# Fitting a minibinder to a chorismate-binding protein

The site on this target, a chorismate-binding protein from Gammaproteobacteria, mixes strands, helices and loops, with greasy side chains lying close to acidic ones. A binder to such a surface has to cover the hydrocarbon without stranding the charges or backbone polar groups that it takes out of water.

Target sequence, possibly a single domain of the protein: LSCSPELFIEFNVNKQIKTRPIKGTMPRYENKEQDLLSKQTLKNSKKDQAENVMIVDLLRNDLSIYANTGSVKTTKLFEIESFNQVHHMVSEITATLKNDINPCLLY

Starting sequence of the 82-residue binder: DNSLTPRIPIDSDGSIRREIEGPPEKFPAFDAFAERIADRAERIRRSGLSRAELRAERERLRSAGSLEDLLVAILVLLLIYQ

Computed backbone of the complex, before any changes:
Amino acid sequence: LSCSPELFIEFNVNKQIKTRPIKGTMPRYENKEQDLLSKQTLKNSKKDQAENVMIVDLLRNDLSIYANTGSVKTTKLFEIESFNQVHHMVSEITATLKNDINPCLLY
Amino acid sequence: DNSLTPRIPIDSDGSIRREIEGPPEKFPAFDAFAERIADRAERIRRSGLSRAELRAERERLRSAGSLEDLLVAILVLLLIYQ
């Protein structure tokens, strides 16, 4: 089984959007000290952090077009999520769309 | 906290998968909307455009003034800047 680390846009009928930009990948190791070092190396990667935060800023600006003022939040920044084969650097942004916006054709 | 969420996942190889959670009969237009967004983003990804052309396409989508186009632009951004 491979749990694919996925880049998501999640949205619902309650006007909530969540997106999870992923940038940066390091291998998993069976040796616990090597595995922890792999995670720490990824967490501290300036290149991946710079690229990840650039995406975060673009997404925040995009979402702010339709979101209630103050609802665009970065809920995770440079967090390392570990999967069966890899660690990924993941950020997470959420927003609540304005009341007069319907993201679906549910009208 | 929990919601009925259509998700537009992108596999680690850059492929787009669509995953719809929740009872489908309750949200058929929502499912169709999510599928259309994913299909549009996938066509852009497979179009053979250079990275510069993909950036330009994203900017056109961002400025189009519709939520659907914005969601496509966000997904294209996620595909390009990974």
């Amino acid at each position: 089984l491979s749990c694919s680390p996925e880049l998501f846009i999640e949205f619902n009928v309650n006007k909530q959007i969540k997106t999870r930009p992923i940038k940066g990948t390091m291998p998993r190791y069976e040796n616990k000290e090597q595995d922890l070092l792999s995670k720490q190396t990824l967490k501290n990667s300036k290149k991946d952090q710079a690229e990840n935060v650039m995406i975060v800023d673009l997404l925040r600006n995009d979402l702010s077009i339709y979101a209630n003022t103050g609802s665009v939040k970065t809920t995770k920044l440079f967090e390392i999520e570990s999967f069966n084969q890899v660690h990924h650097m993941v950020s997470e942004i959420t927003a609540t769309l304005k009341n007069d916006i319907n993201p679906c054709l549910l009208y | 906290d929990n919601s009925l969420t259509p998700r537009i996942p992108i596999d680690s190889d850059g492929s787009i998968r669509r995953e719809i959670e929740g009872p489908p009969e309750k949200f058929p237009a929502f499912d169709a909307f999510a599928e259309r967004i994913a299909d549009r983003a996938e066509r852009i990804r497979r179009s053979g455009l250079s990275r510069a052309e993909l950036r330009a396409e994203r900017e056109r989508l961002r400025s189009a003034g519709s939520l659907e186009d914005l969601l496509v632009a966000i997904l294209v951004l996620l595909l390009i800047y990974q």

All structures and binding effects described here came from computation, not from experiment. Each trial was made on the best design so far, called the parent, and compared with it.

## Trial 1: R17K

The starting design could not be placed reliably on the target, so Arg17, in the binder's second strand, had no definable partner. Substituting lysine left predicted affinity essentially unchanged. Lys17 found no consistent contact, and exchanging one long cation for another apparently did little to settle the complex. The starting design remained the parent.

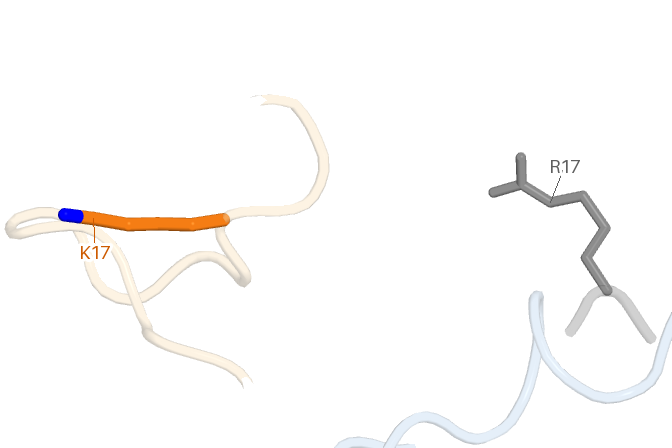
R17K with the old binder laid onto the new pose, old side chain gray and new orange; target residues, blue in the close-ups, are too distant to be drawn here. The close-ups each come from a single predicted structure, whose polar contacts are dashed; the text goes by what most predictions agree on, which may be fewer bonds.

## Trial 2: P9A

Pro9, in the binder's first strand, likewise had no assignable contacts. With alanine there, the modelled interface improved greatly, and P9A was carried forward.

Ala9 only grazed target Leu7, Ile9 and Glu10, so its methyl group is an unlikely source of so large a gain. Proline restricts the backbone and lacks an amide hydrogen. Removing it probably let the strand adopt a shape suited to pairing with the target's strand.

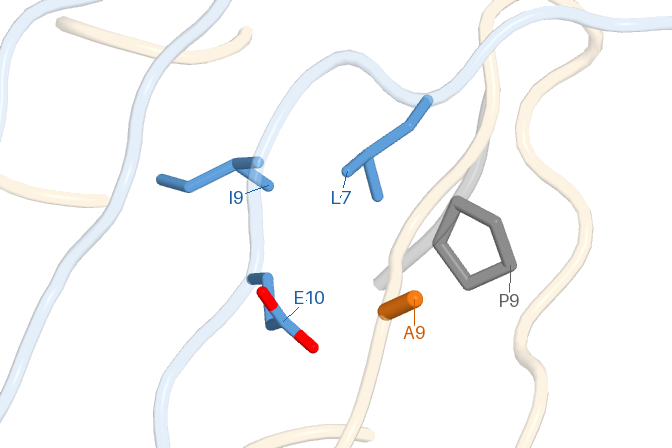
P9A with the old binder laid onto the new pose, beside target Leu7, Ile9 and Glu10.

## Trial 3: F33L

Phe33, in the binder's first helix, rested against target Phe11 and Leu105. The calculation was indifferent to leucine in its place, and the parent was kept. Leu33 held on to Leu105 but lost Phe11, while binder Leu71 picked up target Ile17. The aromatic ring seemed dispensable as long as a sizeable hydrophobic group remained.

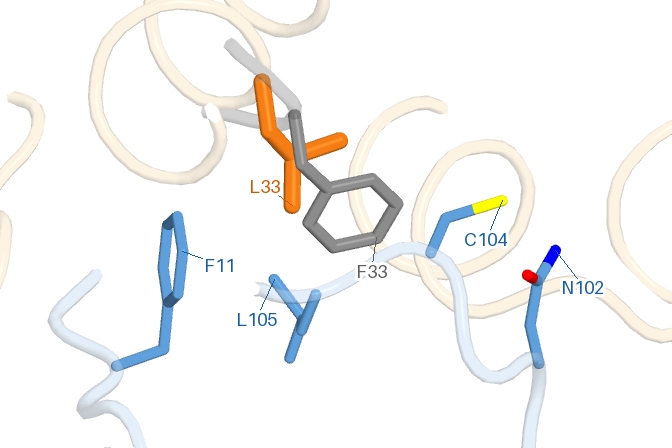
F33L with target Phe11, Asn102, Cys104 and Leu105.

## Trial 4: F30H

One turn earlier, binder Phe30 lay across target Phe11, Asn12 and Val13. Histidine made no appreciable difference to predicted affinity and was not adopted.

The binder did move, with His30 now meeting target Phe11, Val13 and Cys104. Binder Pro6 gave up its backbone hydrogen bond and packing with target Val13 and settled against Phe11, while binder Ile8 gained a backbone bond to target Ile9. Among these and other rearrangements, gains and losses may have cancelled.

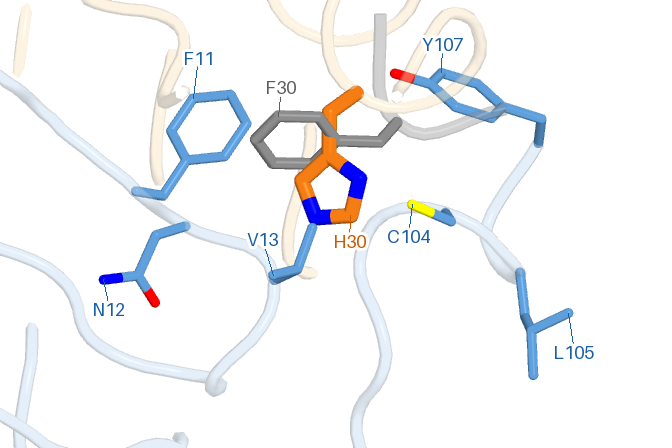
F30H with target residues including Phe11, Asn12, Val13 and Cys104.

## Trial 5: S12A and F33M

Ser12, in a binder loop, hydrogen-bonded to the backbone of target Glu6 and touched Glu6 and Phe8; binder Phe33 still lay on target Phe11 and Leu105. With alanine and methionine introduced together, the modelled interaction held level, so the parent stayed.

Ala12 touched only Glu6, without the hydrogen bonds, and binder Asp13 lost target Pro5. Met33 retained both partners. Unless the substitutions offset each other, the loop's bonds contributed little, perhaps because water serves as well.

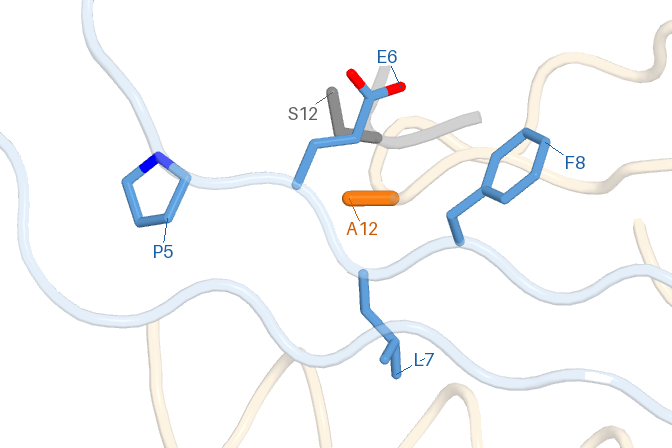
S12A with target Pro5, Glu6, Leu7 and Phe8.

## Trial 6: L67V

Leu67, in the binder's third helix, contacted target Tyr66 and Leu97, and its backbone hydrogen-bonded to Tyr66. Shortening it to valine was neither favored nor disfavored, and was not retained. Val67 kept both hydrophobic partners and added target Ile101, but the hydrogen bond disappeared, as did one between binder Thr5 and target Asn14. This patch appeared to accept either aliphatic shape.

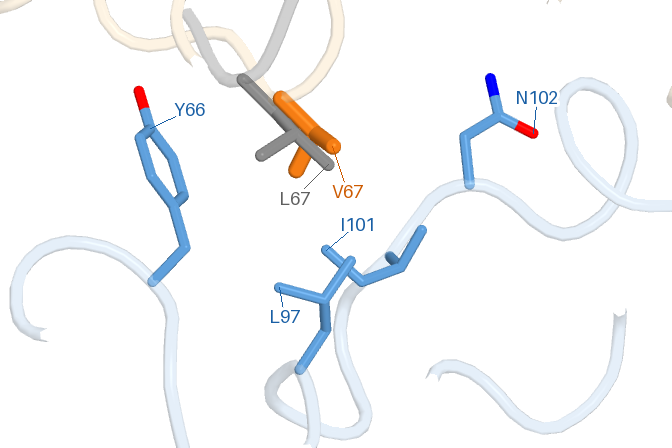
L67V with target Tyr66, Leu97, Ile101 and Asn102.

## Trial 7: L77I

Further along that helix, Leu77 nestled among target Ile55, Leu58 and Leu59. Its isomer isoleucine gave about the same predicted affinity, leaving the parent in place. Ile77 reached only Leu59, and the bond from binder Thr5 to target Asn14 was again lost. The contacts do not explain why this thinner packing cost nothing evident.

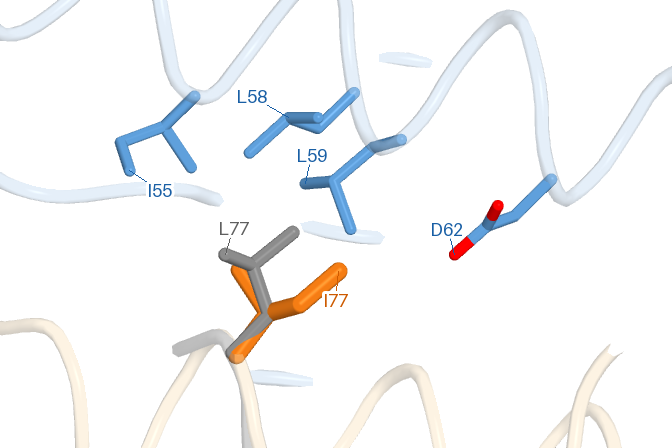
L77I with target Ile55, Leu58, Leu59 and Asp62.

## Trial 8: R36Q

Arg36, in the binder's first helix, had no persistent partner on the target. Changing it to glutamine left the modelled interface no better or worse, and the substitution was dropped. Gln36 was equally unengaged, as would be expected of a position facing mostly solvent.

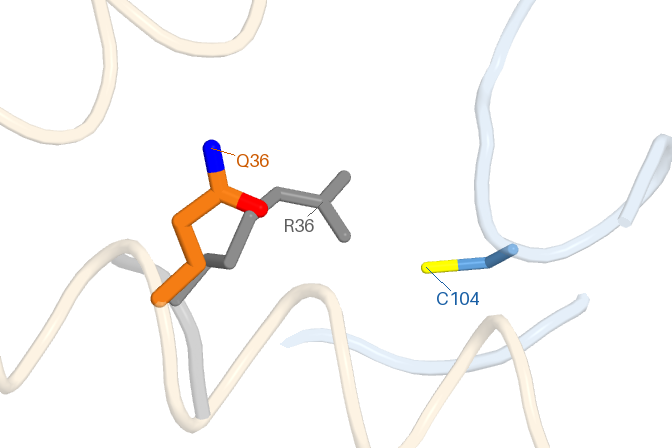
R36Q with target Cys104.

## Trial 9: L75T

Binder Leu75, in the third helix, leaned on target Phe8. Predicted affinity scarcely moved with threonine, and the parent was unchanged. The smaller, more polar side chain only brushed Phe8. Elsewhere, binder Leu67 gained target Ile101 and binder Thr5 lost its bond to target Asn14. The Phe8 contact was probably peripheral.

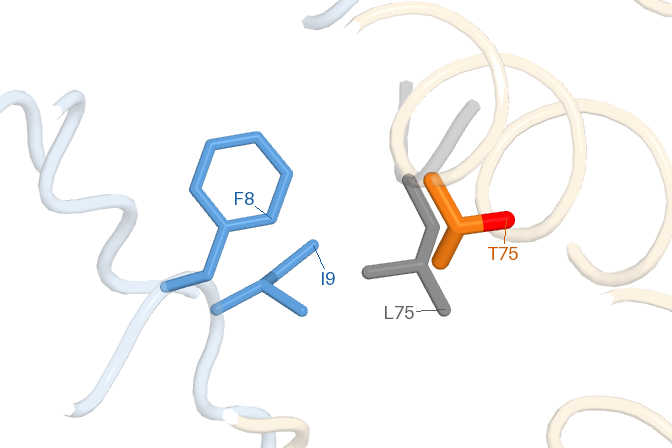
L75T with target Phe8 and Ile9.

## Trial 10: L70M

Leu70, also in the binder's third helix, sat against target Asp62, Ile65 and Tyr66. Methionine made the modelled interaction stronger, and L70M joined P9A in the parent.

Met70 touched Asp62 and Tyr66 but no longer Ile65. The binder's Asp11 also lost contact with target Glu6, and its Ser12 lost the hydrogen bonds to that residue. Added contacts therefore cannot explain the gain. Possibly the flexible, unbranched chain fitted more comfortably beside the tyrosine ring.

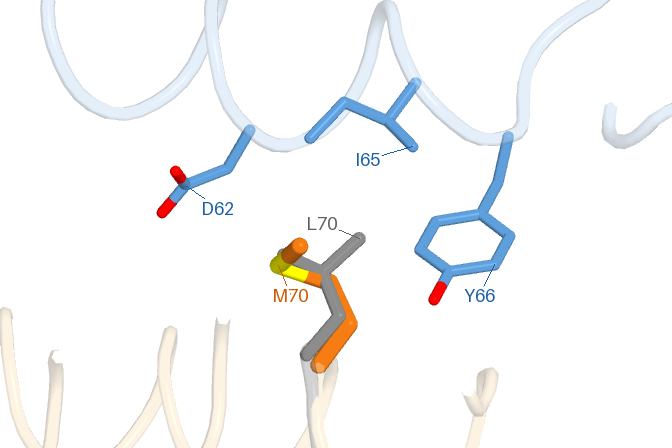
L70M with target Asp62, Ile65 and Tyr66.

## Trial 11: G65F

Gly65, in the loop before the binder's third helix, made only glancing contact with target Tyr66. With phenylalanine there, predicted affinity decreased sharply, and the substitution was discarded.

Despite its size, Phe65 also just skimmed Tyr66, so the contacts offer no explanation. Glycine can take backbone angles that other residues find costly, and the loop may have needed that freedom to position the helix.

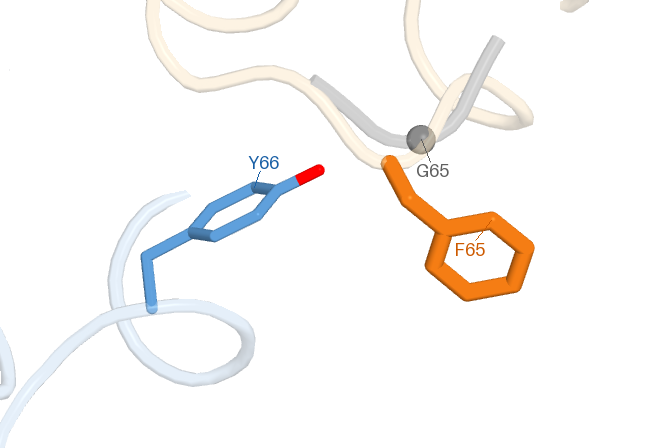
G65F with target Tyr66.

## Trial 12: R7F

Arg7, in the binder's first strand, lay along target Glu10 and formed a salt bridge with it. Phenylalanine was disfavored by the calculation, so arginine stayed. Phe7 still touched Glu10 but could not pair with its charge, and binder Thr5 lost contact with target Asn12. Setting a nonpolar ring beside a carboxylate, in place of a cation, probably accounted for the decline.

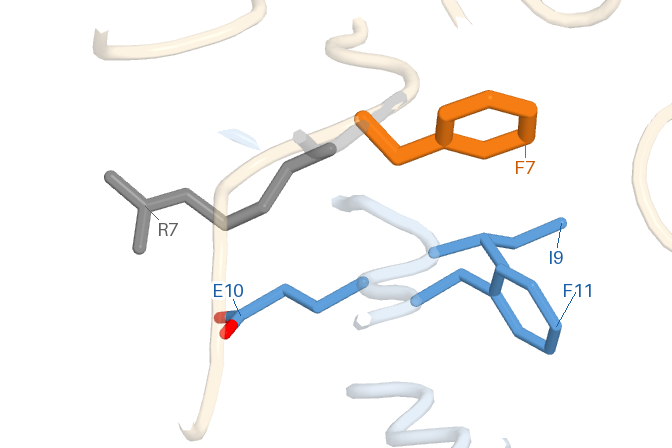
R7F with target Ile9, Glu10 and Phe11.

## Trial 13: A29E and D69A

Ala29, in the binder's first helix, lay just within reach of target Cys104 and Tyr107, while Asp69, in its third helix, had no regular partner. When they became glutamate and alanine respectively, predicted affinity increased greatly. Both substitutions were carried forward.

Neither new residue engaged the target consistently. Instead, binder Leu4 gained a backbone hydrogen bond with target Val13, and binder Arg7 and Arg17 each formed a salt bridge with target Glu6. The effect was presumably indirect, perhaps through steadier helices or the relocation of a negative charge, and cannot be assigned to either substitution alone.

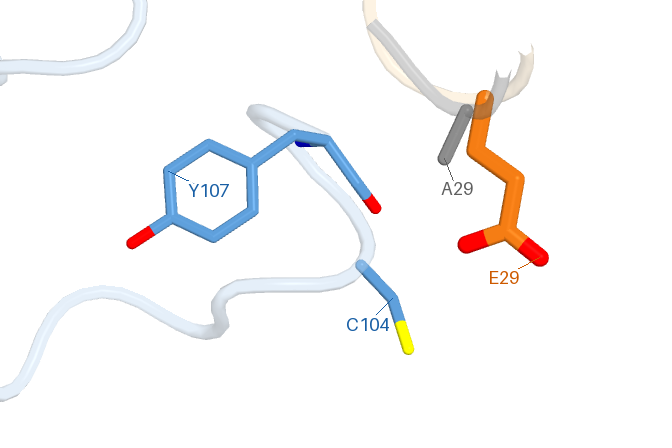
A29E with target Cys104 and Tyr107.

## Trial 14: S3V

Near the binder's amino terminus, Ser3 lightly touched target Asn12, Val13 and Asn14. The modelled interaction was about as strong with valine, which was not kept. Val3 did settle against Asn12, but a small hydrophobic contact with a polar loop residue probably had little to offer.

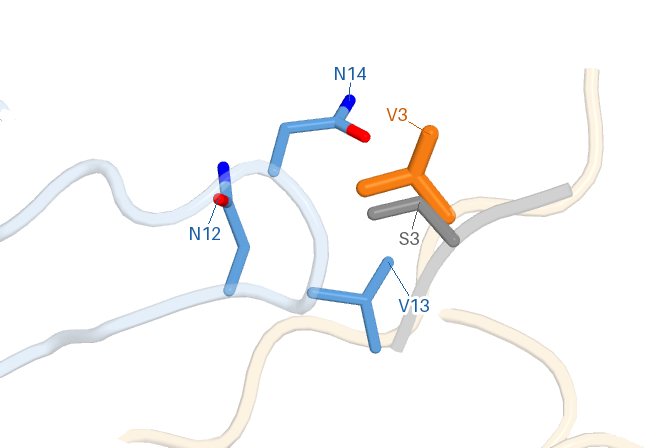
S3V with target Asn12, Val13 and Asn14.

## Trial 15: M70N and Y81K

These substitutions lay toward opposite ends of the binder's third helix, where Met70 met target Asp62 and Tyr66, and Tyr81 covered target Met54 and Ile55. The modelled interface deteriorated severely, and neither was retained.

Asn70 kept the same neighbors. Lys81 touched Ile55 and made a backbone hydrogen bond to target Lys23, but lost Met54. The binder also shifted: its Pro6 traded a backbone bond with target Phe11 for one with Val13, displacing the bond from binder Leu4. Putting polar groups on a largely hydrophobic face was a likely cause, though each substitution's share is unknown.

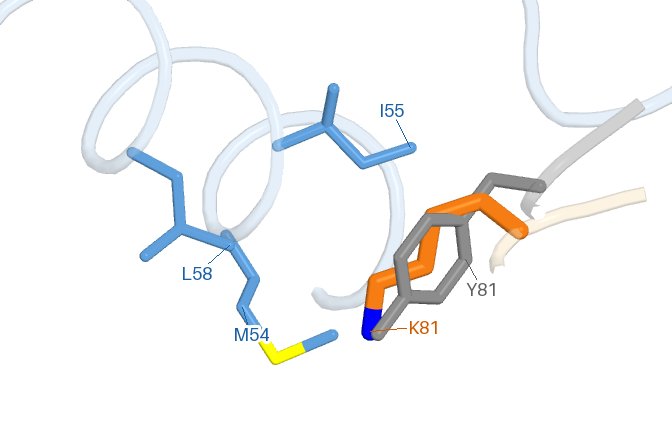
Y81K with target Met54, Ile55 and Leu58.

## Trial 16: E29Q

Binder Glu29 had no lasting contact with the target. Replacing it with its neutral amide left predicted affinity about level, and the parent stood. Gln29 came only marginally into contact with target Cys104 and Tyr107. The earlier gain thus seemed not to require a negative charge here, although this did not establish D69A as its sole source.

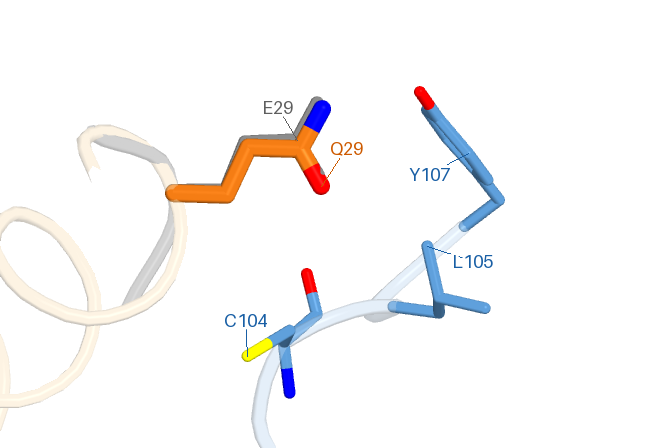
E29Q with target Cys104, Leu105 and Tyr107.

## Trial 17: R7Q

Binder Arg7 now formed salt bridges with both Glu6 and Glu10 of the target, and lay against Phe8 and Glu10. With glutamine the modelled interaction became much weaker, so the parent was retained.

Gln7 hydrogen-bonded to Glu10 and touched Leu7, but the salt bridges were gone. So were the backbone bonds from binder Leu4 to target Val13 and from binder Ile10 to target Leu7. New contacts from binder Phe33 and Leu67 did not compensate. Taken with R7F, this suggested that the positive charge mattered and helped keep the strands paired.

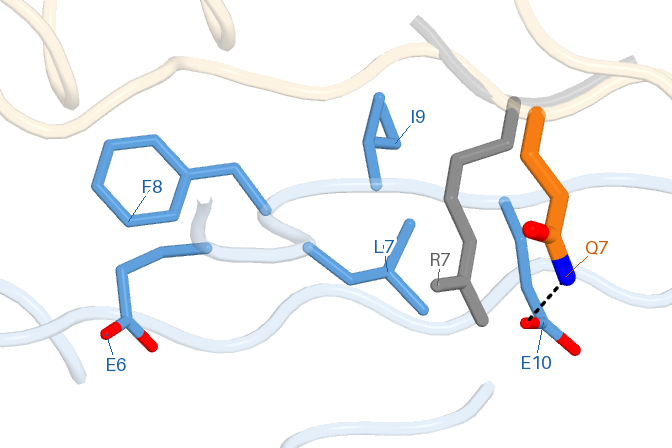
R7Q with target residues Glu6 through Glu10.

## The resulting design

The best design was the one from trial 13, carrying P9A, A29E, D69A and L70M. It was greatly favored over the start, and its interface was predicted with confidence.

Final sequence: DNSLTPRIAIDSDGSIRREIEGPPEKFPEFDAFAERIADRAERIRRSGLSRAELRAERERLRSAGSLEAMLVAILVLLLIYQ

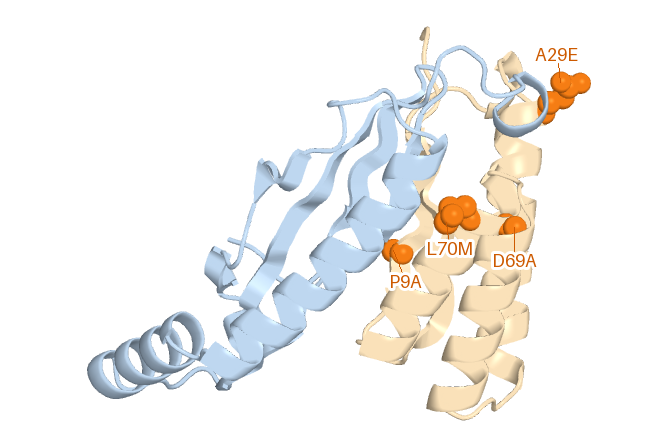
The whole final complex, with the target pale blue, the binder pale orange and side chains that differ from the start as orange spheres.

## What this target wants from a binder

The predictions favored a strand laid antiparallel to the target's own, with binder Leu4, Pro6, Ile8 and Ile10 making backbone hydrogen bonds to target Val13, Phe11, Ile9 and Leu7 respectively. Alanine at binder position 9 was much preferred to proline. Position 7 called for arginine, facing target Glu6 and Glu10, over either an aromatic ring or a neutral amide. Binder Arg17 also paired with Glu6, and Arg58 and Arg62 with target Asp62, though those bridges were not directly tested.

Hydrophobic side chains supplied most of the remaining interface. Binder Phe30, Phe33, Ile37 and Leu71 gathered around target Phe11, while Leu67, Met70, Ile74, Leu77 and Tyr81 followed the target's helical surface from Tyr66 to Met54. Methionine was favored over leucine at binder position 70, whereas positions 30, 33, 67, 75 and 77 tolerated the alternatives tried.

The calculations argued for keeping Glu29 or Gln29 together with Ala69 in the binder. They argued against proline at position 9, a bulky ring in place of Gly65, loss of the charge at position 7, and the combination of asparagine at 70 with lysine at 81.